# Mutating a minibinder against a fungal dUTPase

The target is a fungal deoxyuridine 5'-triphosphate nucleotidohydrolase (dUTPase), and the binder is a helical miniprotein of 74 residues.

Target sequence: MASSEKDNTSSSVPVPTLEQSPPLLIKKLSPNAKLPTRGSPFSAGYDLYASQATTVPSRGKALVETDIAIAVPAGTYGRIAPRSGLAAKHFIDTGAGVIDADYRGPVKVLLFNHSDADFPVAEGDRVAQLVVERIYTPDVVEVQELEESVRGAGGFGSTGKN

Starting binder: QSFAEIVDSLNRRELLRFVKRFRRRAEGLDEDQIEFLDATIKRLRNGHPHLDIQKKLFKDMARVYFRRERLRRQ

Co-folded model of the target and the binder:
């Protein structure tokens, strides 16, 4: 009965080449962490789970632990977006949710509570969703003039500018 | 004009009409998105404060919705 072979101890990703999408890699940082999940094949995002209880004070904010670290595929970033159910029921919003592809620290979810009642988060609750999006990161090149476009400058007070 | 720019430009009454139209016409909304839109309509109808927050949450929901719709059409 010799150890025939394969250990399940391998943690490396066996295939780096792209097909449809490279894997989203997750490391649990504590026993209380849960892997992100998608609710359906067409879900744009993955549910993120609280690893411990936290109260988001009325009209306040709290940083919710997930106890996961992630590696999004190169050429993408992770974005934390609100869950519509929490926004509906408890007027909960998320903040500051960009996760760069080389970030390996703990993922935390900043929740804002825009209601007049404290919002309790229990361990294991779904608190936000993670959306993995492709991006370009071109070099910055200063120019003195820009080519005109169909939209043009839009005038003073245009929305959507940095 | 982008969806976000349109939403940002609306006053409360215009936003209420816009959200109602979106609720009625968007296909493929999940249960949470429907609940969110209905709650938003109720808040707007009742004069609930914080119009800018309601706009932000609506834009956030819509961004996820449009991304899913784009994926389904491919």
């Amino acid at each position: 009965m010799a150890s025939s072979e394969k250990d399940n101890t391998s943690s490396s990703v066996p295939v780096p080449t792209l097909e449809q999408s490279p894997p989203l890699l997750i490391k649990k940082l504590s026993p209380n962490a849960k892997l992100p999940t998608r609710g359906s094949p067409f879900s744009a995002g993955y549910d993120l789970y609280a690893s411990q209880a936290t109260t988001v004070p009325s009209r306040g904010k709290a940083l919710v632990e997930t106890d996961i670290a992630i590696a999004v595929p190169a050429g993408t970033y992770g974005r934390i977006a609100p869950r519509s159910g929490l926004a509906a029921k408890h007027f909960i919003d998320t903040g500051a949710g960009v996760i760069d592809a080389d970030y390996r620290g703990p993922v935390k979810v900043l929740l804002f509570n825009h209601s007049d009642a404290d919002f309790p988060v229990a361990e294991g609750d779904r608190v936000a969703q993670l959306v993995v999006e492709r991006i370009y990161t071109p070099d910055v090149v200063e120019v003195q003039e820009l080519e005109e476009s169909v939209r043009g400058a839009g005038g003073f007070g245009s929305t959507g500018k940095n | 004009q982008s969806f976000a720019e349109i939403v940002d430009s609306l006053n409360r009454r215009e936003l209420l009409r816009f959200v109602k139209r979106f609720r009625r016409r968007a296909e493929g909304l999940d249960e949470d998105q429907i609940e969110f839109l209905d709650a938003t309509i109720k808040r707007l109808r009742n004069g609930h404060p914080h119009l800018d927050i309601q706009k932000k949450l609506f834009k956030d929901m819509a961004r996820v919705y449009f991304r899913r719709e784009r994926l389904r059409r491919q």

The binder meets the site mainly through helices 3 and 4. Helix 3 lies against a short target helix bearing S84, G85, A87, A88 and K89. Helix 4 runs from target F91 and D93, past target R79 and E133, to a target loop holding F42 and A44.

All structures and binding changes here are computed predictions, with nothing measured in the lab. Each variant is made from the current lead, the best design so far, and compared with it. Residues belong to the binder unless assigned to the target.

## D32→W and D60→K

In the starting design, D32 on helix 3 forms a salt bridge with target R83 and rests against target S84 and G85. D60 on helix 4 touches target P82, close to the like charge of target D93.

With both mutations, predicted binding heads sharply downward, and the starting design remains the lead. The variant cannot be placed reliably on the target. Tryptophan may be too bulky beside the target helix, but the effects of the two mutations cannot be separated.

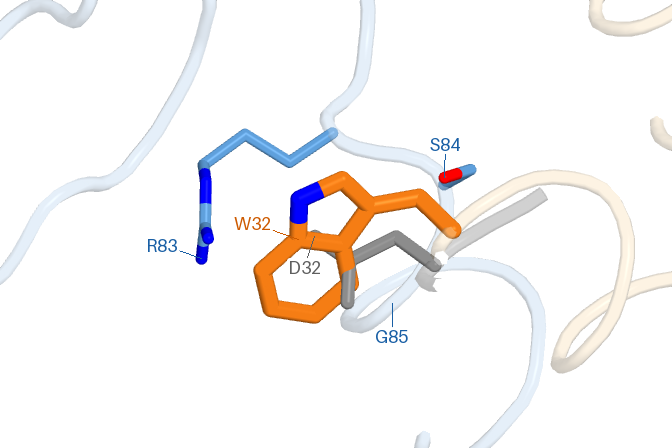
D32→W beside target R83, S84 and G85, with the old side chain gray, the new one orange and target residues blue. In every panel, a dashed line is a polar contact in that particular model; some don't hold up in repeat predictions, and the text doesn't count them.

## F36→Y and K56→R

F36 on helix 3 lies against target S84, A87 and A88, while K56 on helix 4 forms a salt bridge with target D93.

Adding these mutations is expected to make binding weaker, so neither is kept. No dependable bound arrangement emerges. Both changes are conservative, yet an added hydroxyl or a broader charged group could disturb a close fit.

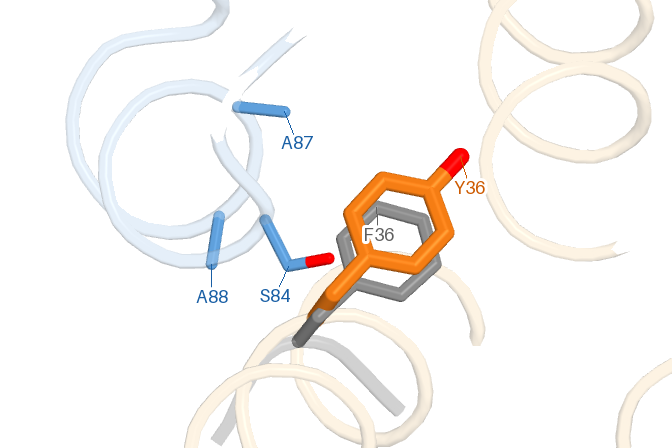
F36→Y with target S84, A87 and A88.

## F36→T

This variant changes only F36, replacing the ring that covers target S84, A87 and A88 with a small polar side chain.

Its predicted engagement with the target fades, and F36 stays. The binder's position becomes uncertain. Threonine probably covers the target alanines less well, and it is also less comfortable in a helix.

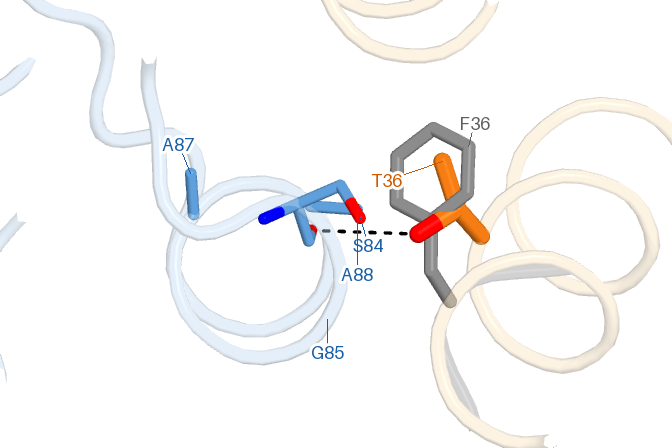
F36→T with target S84, G85, A87 and A88.

## R67→I

R67, late in helix 4, contacts target A44 and V131 and donates a hydrogen bond to the backbone of target V132.

If R67→I is applied, binding is predicted to go up greatly, and this variant becomes the current lead. I67 retains just the contact with target A44. A compact, branched hydrophobe may fit this spot better than a long, flexible cation, enough to outweigh the lost hydrogen bond.

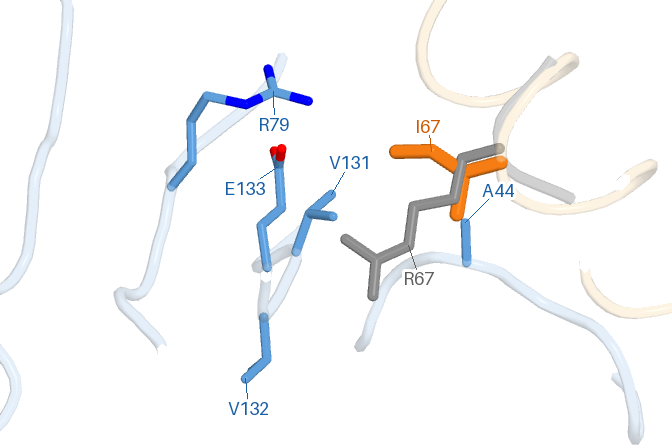
R67→I with target A44, R79, V131, V132 and E133.

## L57→V, D60→P and I67→V

All three mutations fall on helix 4. L57 nestles among target P82, A87, F91 and D93, D60 touches target P82, and I67 meets target A44.

Against the current lead, the variant is predicted to be a far poorer binder, and it is dropped. It has no trustworthy placement. Proline in mid-helix is a natural suspect because it interrupts backbone hydrogen bonding, though the shorter valines could also leave gaps.

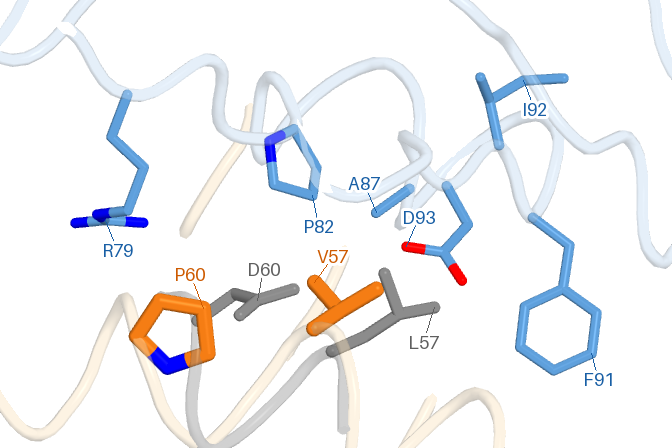
L57→V and D60→P, overlaid on the earlier design's pose, with target R79, P82, A87, F91, I92 and D93.

## I53→T, R63→D and I67→L

On helix 4, I53 touches target F91 and H114, and I67 touches target A44. R63 hydrogen-bonds to target Y77, pairs with target E133 and lies against the like-charged target R79.

The predicted direction for binding is steeply downward, leaving the lead unchanged. T53 keeps the same neighbors, while L67 only grazes the target. D63 gains a salt bridge with target R79 but sits near the negative target E133. Elsewhere, H50 settles against target R59, and E5 loses its salt bridge with target R151. The charge reversal may just trade one repulsion for another while packing loosens at position 67.

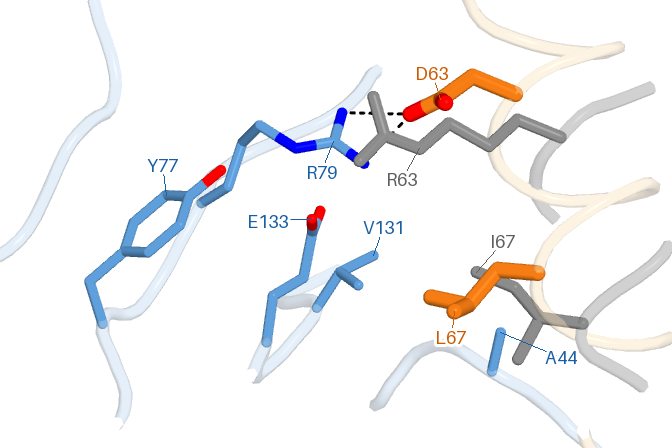
R63→D and I67→L with target A44, Y77, R79, V131 and E133.

## Q54→M and L57→F

Q54 and L57, early in helix 4, both lean on target F91. L57 also reaches target P82, A87 and D93.

Adding this pair is expected to make binding much weaker, and it is set aside. Both new residues still touch target F91, and F57 exchanges target P82 for target I92. On helix 3, D32, E35 and R43 lose contacts with target G85, A88 and A87, respectively. The larger ring may push that helix away, although M54 could contribute.

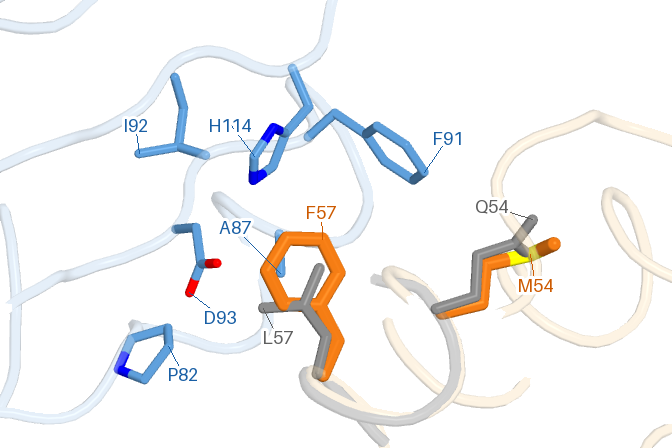
L57→F and Q54→M with target P82, A87, F91, I92, D93 and H114.

## D60→E and R68→Q

D60 sits against target P82, near the negative target D93. Farther along helix 4, R68 rests on target F42.

This variant's modelled engagement with the target intensifies, and both mutations join R67→I in the current lead. E60 still touches target P82 and forms a salt bridge with target R79, while Q68 contacts target A44. Glutamate's extra methylene plausibly supplies the reach for that bridge, but the gain belongs to the pair.

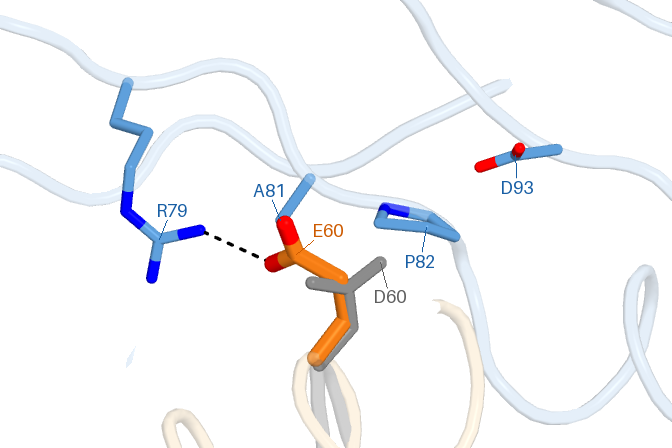
D60→E with target R79, A81, P82 and D93.

## F36→I, E60→L and L71→Q

F36 covers target S84, A87 and A88, and E60 pairs with target R79. L71, near the end of helix 4, touches target F42.

If these mutations are applied, binding is predicted to go down sharply, so the lead stands. The modelled complex is too uncertain to read. Losing an aromatic ring, a charge pair and a hydrophobic contact could each play a part.

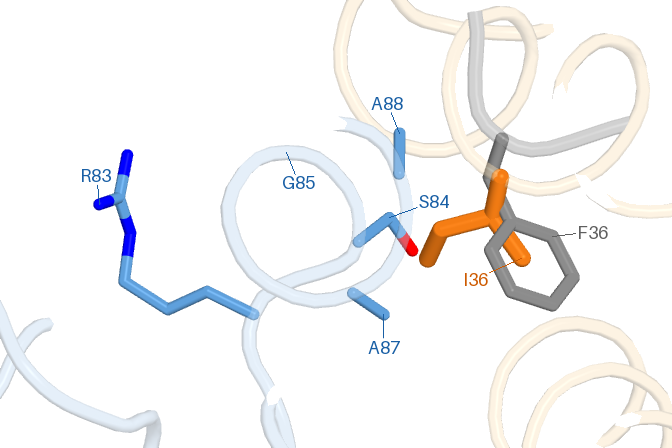
F36→I, overlaid on the earlier design's pose, with target R83, S84, G85, A87 and A88.

## D32→S, H50→K and M61→F

In the current lead, D32 touches target S84 and G85 without its original salt bridge. H50, in the loop before helix 4, hydrogen-bonds to target R59, and M61 on helix 4 just brushes target S84.

Against that lead, the variant is predicted to be a better binder, and all three mutations are carried forward. S32 and F61 only skim the target, and K50 has no lasting partner there. F36 also loses touch with target A88, and Q68 with target A44. These contacts do not explain the improvement.

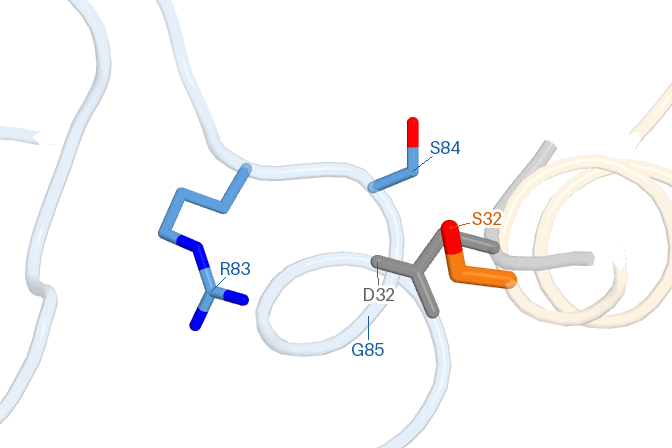
D32→S with target R83, S84 and G85.

## I67→L

I67 rests on target A44. Leucine has the same size but branches one carbon farther from the backbone.

Predicted binding turns sharply downward, and I67 is retained. The binder no longer takes up a clear position. Since both residues are hydrophobic, the preference for isoleucine probably reflects its shape.

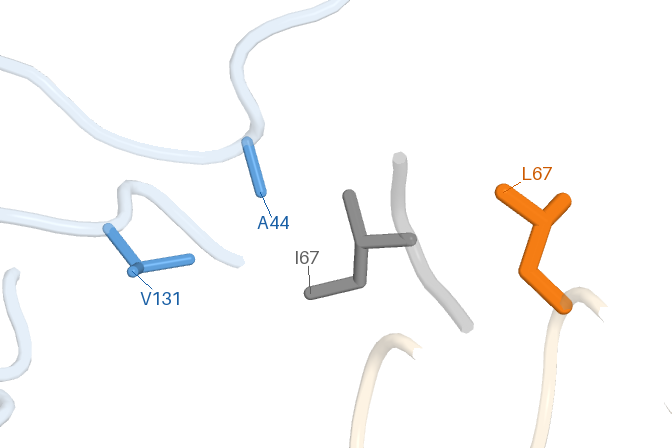
I67→L, overlaid on the earlier design's pose, with target A44 and V131.

## E60→K

This mutation reverses the charge of E60, which pairs with target R79 and touches target P82.

Adding E60→K is expected to leave binding about the same, and the lead keeps E60. K60 still touches target P82, but forms a salt bridge with target D93 and a hydrogen bond to the backbone of target T94. K56 gives up that hydrogen bond and its packing against target D93, while F36 regains target A88 and I67 reaches target E133.

Lying between opposite target charges, position 60 can apparently use either. This casts suspicion on tryptophan in the earlier D32→W and D60→K pair, though that background was different.

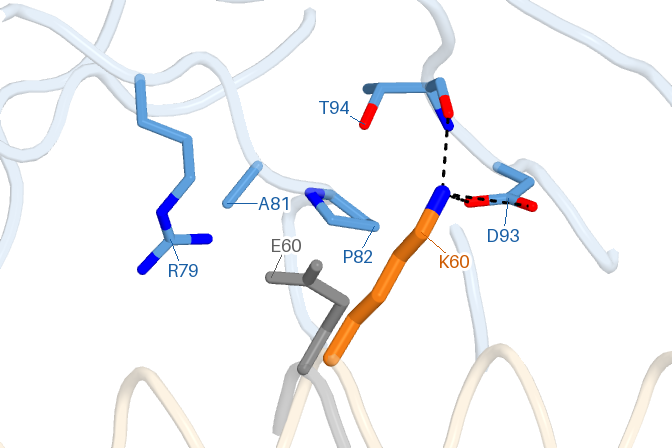
E60→K with target R79, A81, P82, D93 and T94.

## F36→M and K56→A

In the current lead, F36 touches target A87. K56 pairs with target D93 and hydrogen-bonds to the backbone of target T94.

The variant's computed engagement fades markedly, and it is discarded. No reliable complex is found. Alanine cannot make lysine's polar interactions, and flexible methionine may be a poor substitute for a flat ring. Either loss could dominate.

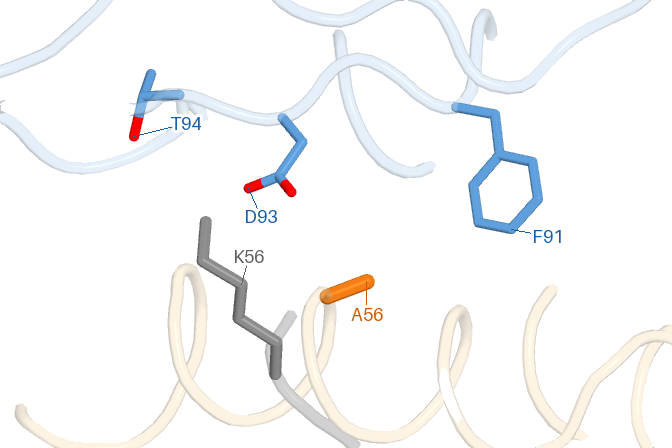
K56→A, overlaid on the earlier design's pose, with target F91, D93 and T94.

## E35→V

E35 on helix 3 lies along target A88 and K89.

If E35→V is applied, binding is predicted to fall steeply, so E35 stays. The binder's placement is unresolved. Valine is shorter, less suited to helices and lacks a negative charge to complement target K89, any of which might matter.

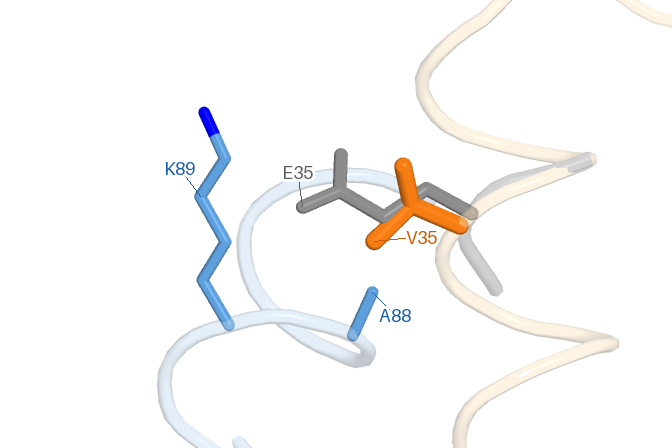
E35→V, overlaid on the earlier design's pose, with target A88 and K89.

## E35→Y

The same glutamate, beside target A88 and K89, now becomes a large aromatic residue.

Against the current lead, E35→Y is predicted to give a far poorer binder, and it is not adopted. Again there is no convincing bound structure. With both a small and a large neutral replacement faring badly, glutamate's charge or its slender, flexible shape seems important, even without a modelled salt bridge.

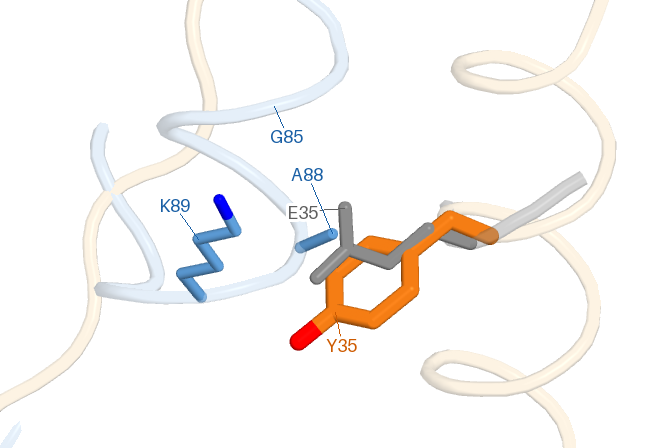
E35→Y, overlaid on the earlier design's pose, with target G85, A88 and K89.

## R43→L, E60→Y and L71→I

R43 on helix 3 hydrogen-bonds to the backbone of target A87 and A88 and leans on target F91. E60 pairs with target R79, and L71 touches target F42.

Together, these mutations send predicted binding far downward, and the lead is unchanged. The new contacts cannot be read with confidence. Leucine cannot replace arginine's hydrogen bonds, which is one plausible cause, but the neutral ring at 60 and the altered branching at 71 may also hurt.

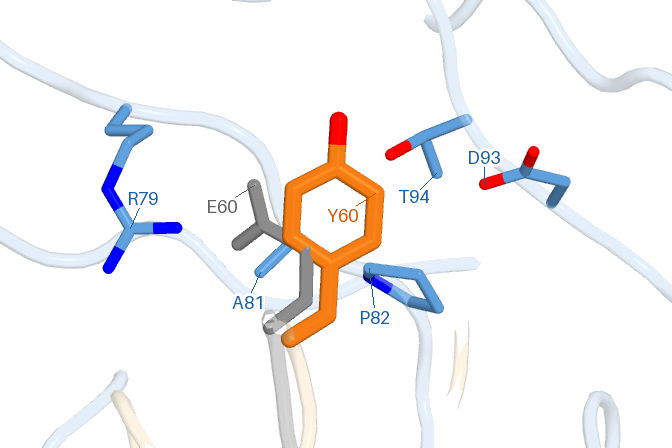
E60→Y with target R79, A81, P82, D93 and T94.

## The final design

The best design carries D32→S, H50→K, D60→E, M61→F, R67→I and R68→Q. It is predicted to bind far better than the starting design, and its interface is modelled with confidence.

Final binder: QSFAEIVDSLNRRELLRFVKRFRRRAEGLDESQIEFLDATIKRLRNGHPKLDIQKKLFKEFARVYFIQERLRRQ

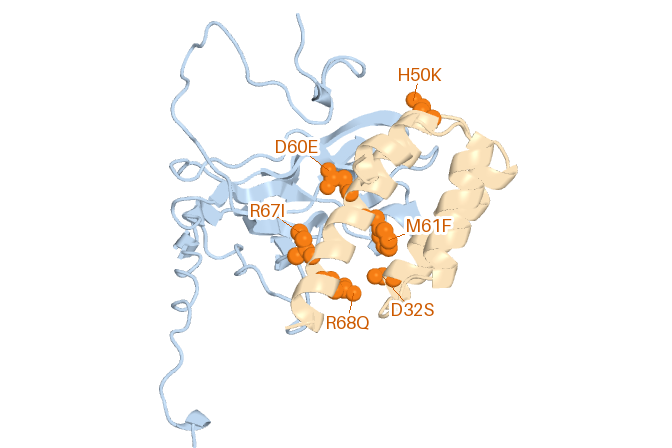
The whole final complex, with the target pale blue, the binder pale orange and side chains that differ from the start as orange spheres.

## What this target wants from a binder

On helix 3, the predictions favor glutamate at 35 beside target K89 and phenylalanine at 36 against target A87. A39 meets target A88, and R43 donates hydrogen bonds to the target backbone. Around target F91, the favored design keeps H48, I53, Q54 and L57, although none is tested alone.

Along helix 4, the predictions favor complementary charges, with K56 facing target D93 and R63 facing target E133. Position 60 suits a long charged side chain, either glutamate for target R79 or lysine for target D93. The clearest single gain is isoleucine at 67 against target A44, beyond which Q68, L71 and R72 gather around target F42. S32, K50 and F61 are supported only as a group.

The predictions argue against valine or tyrosine at 35, threonine at 36, and leucine or arginine at 67. More tentatively, because the evidence comes from combined mutations, they disfavor extra bulk at 32 or 57, proline within helix 4, and removing the positive charges at 43, 56 or 63.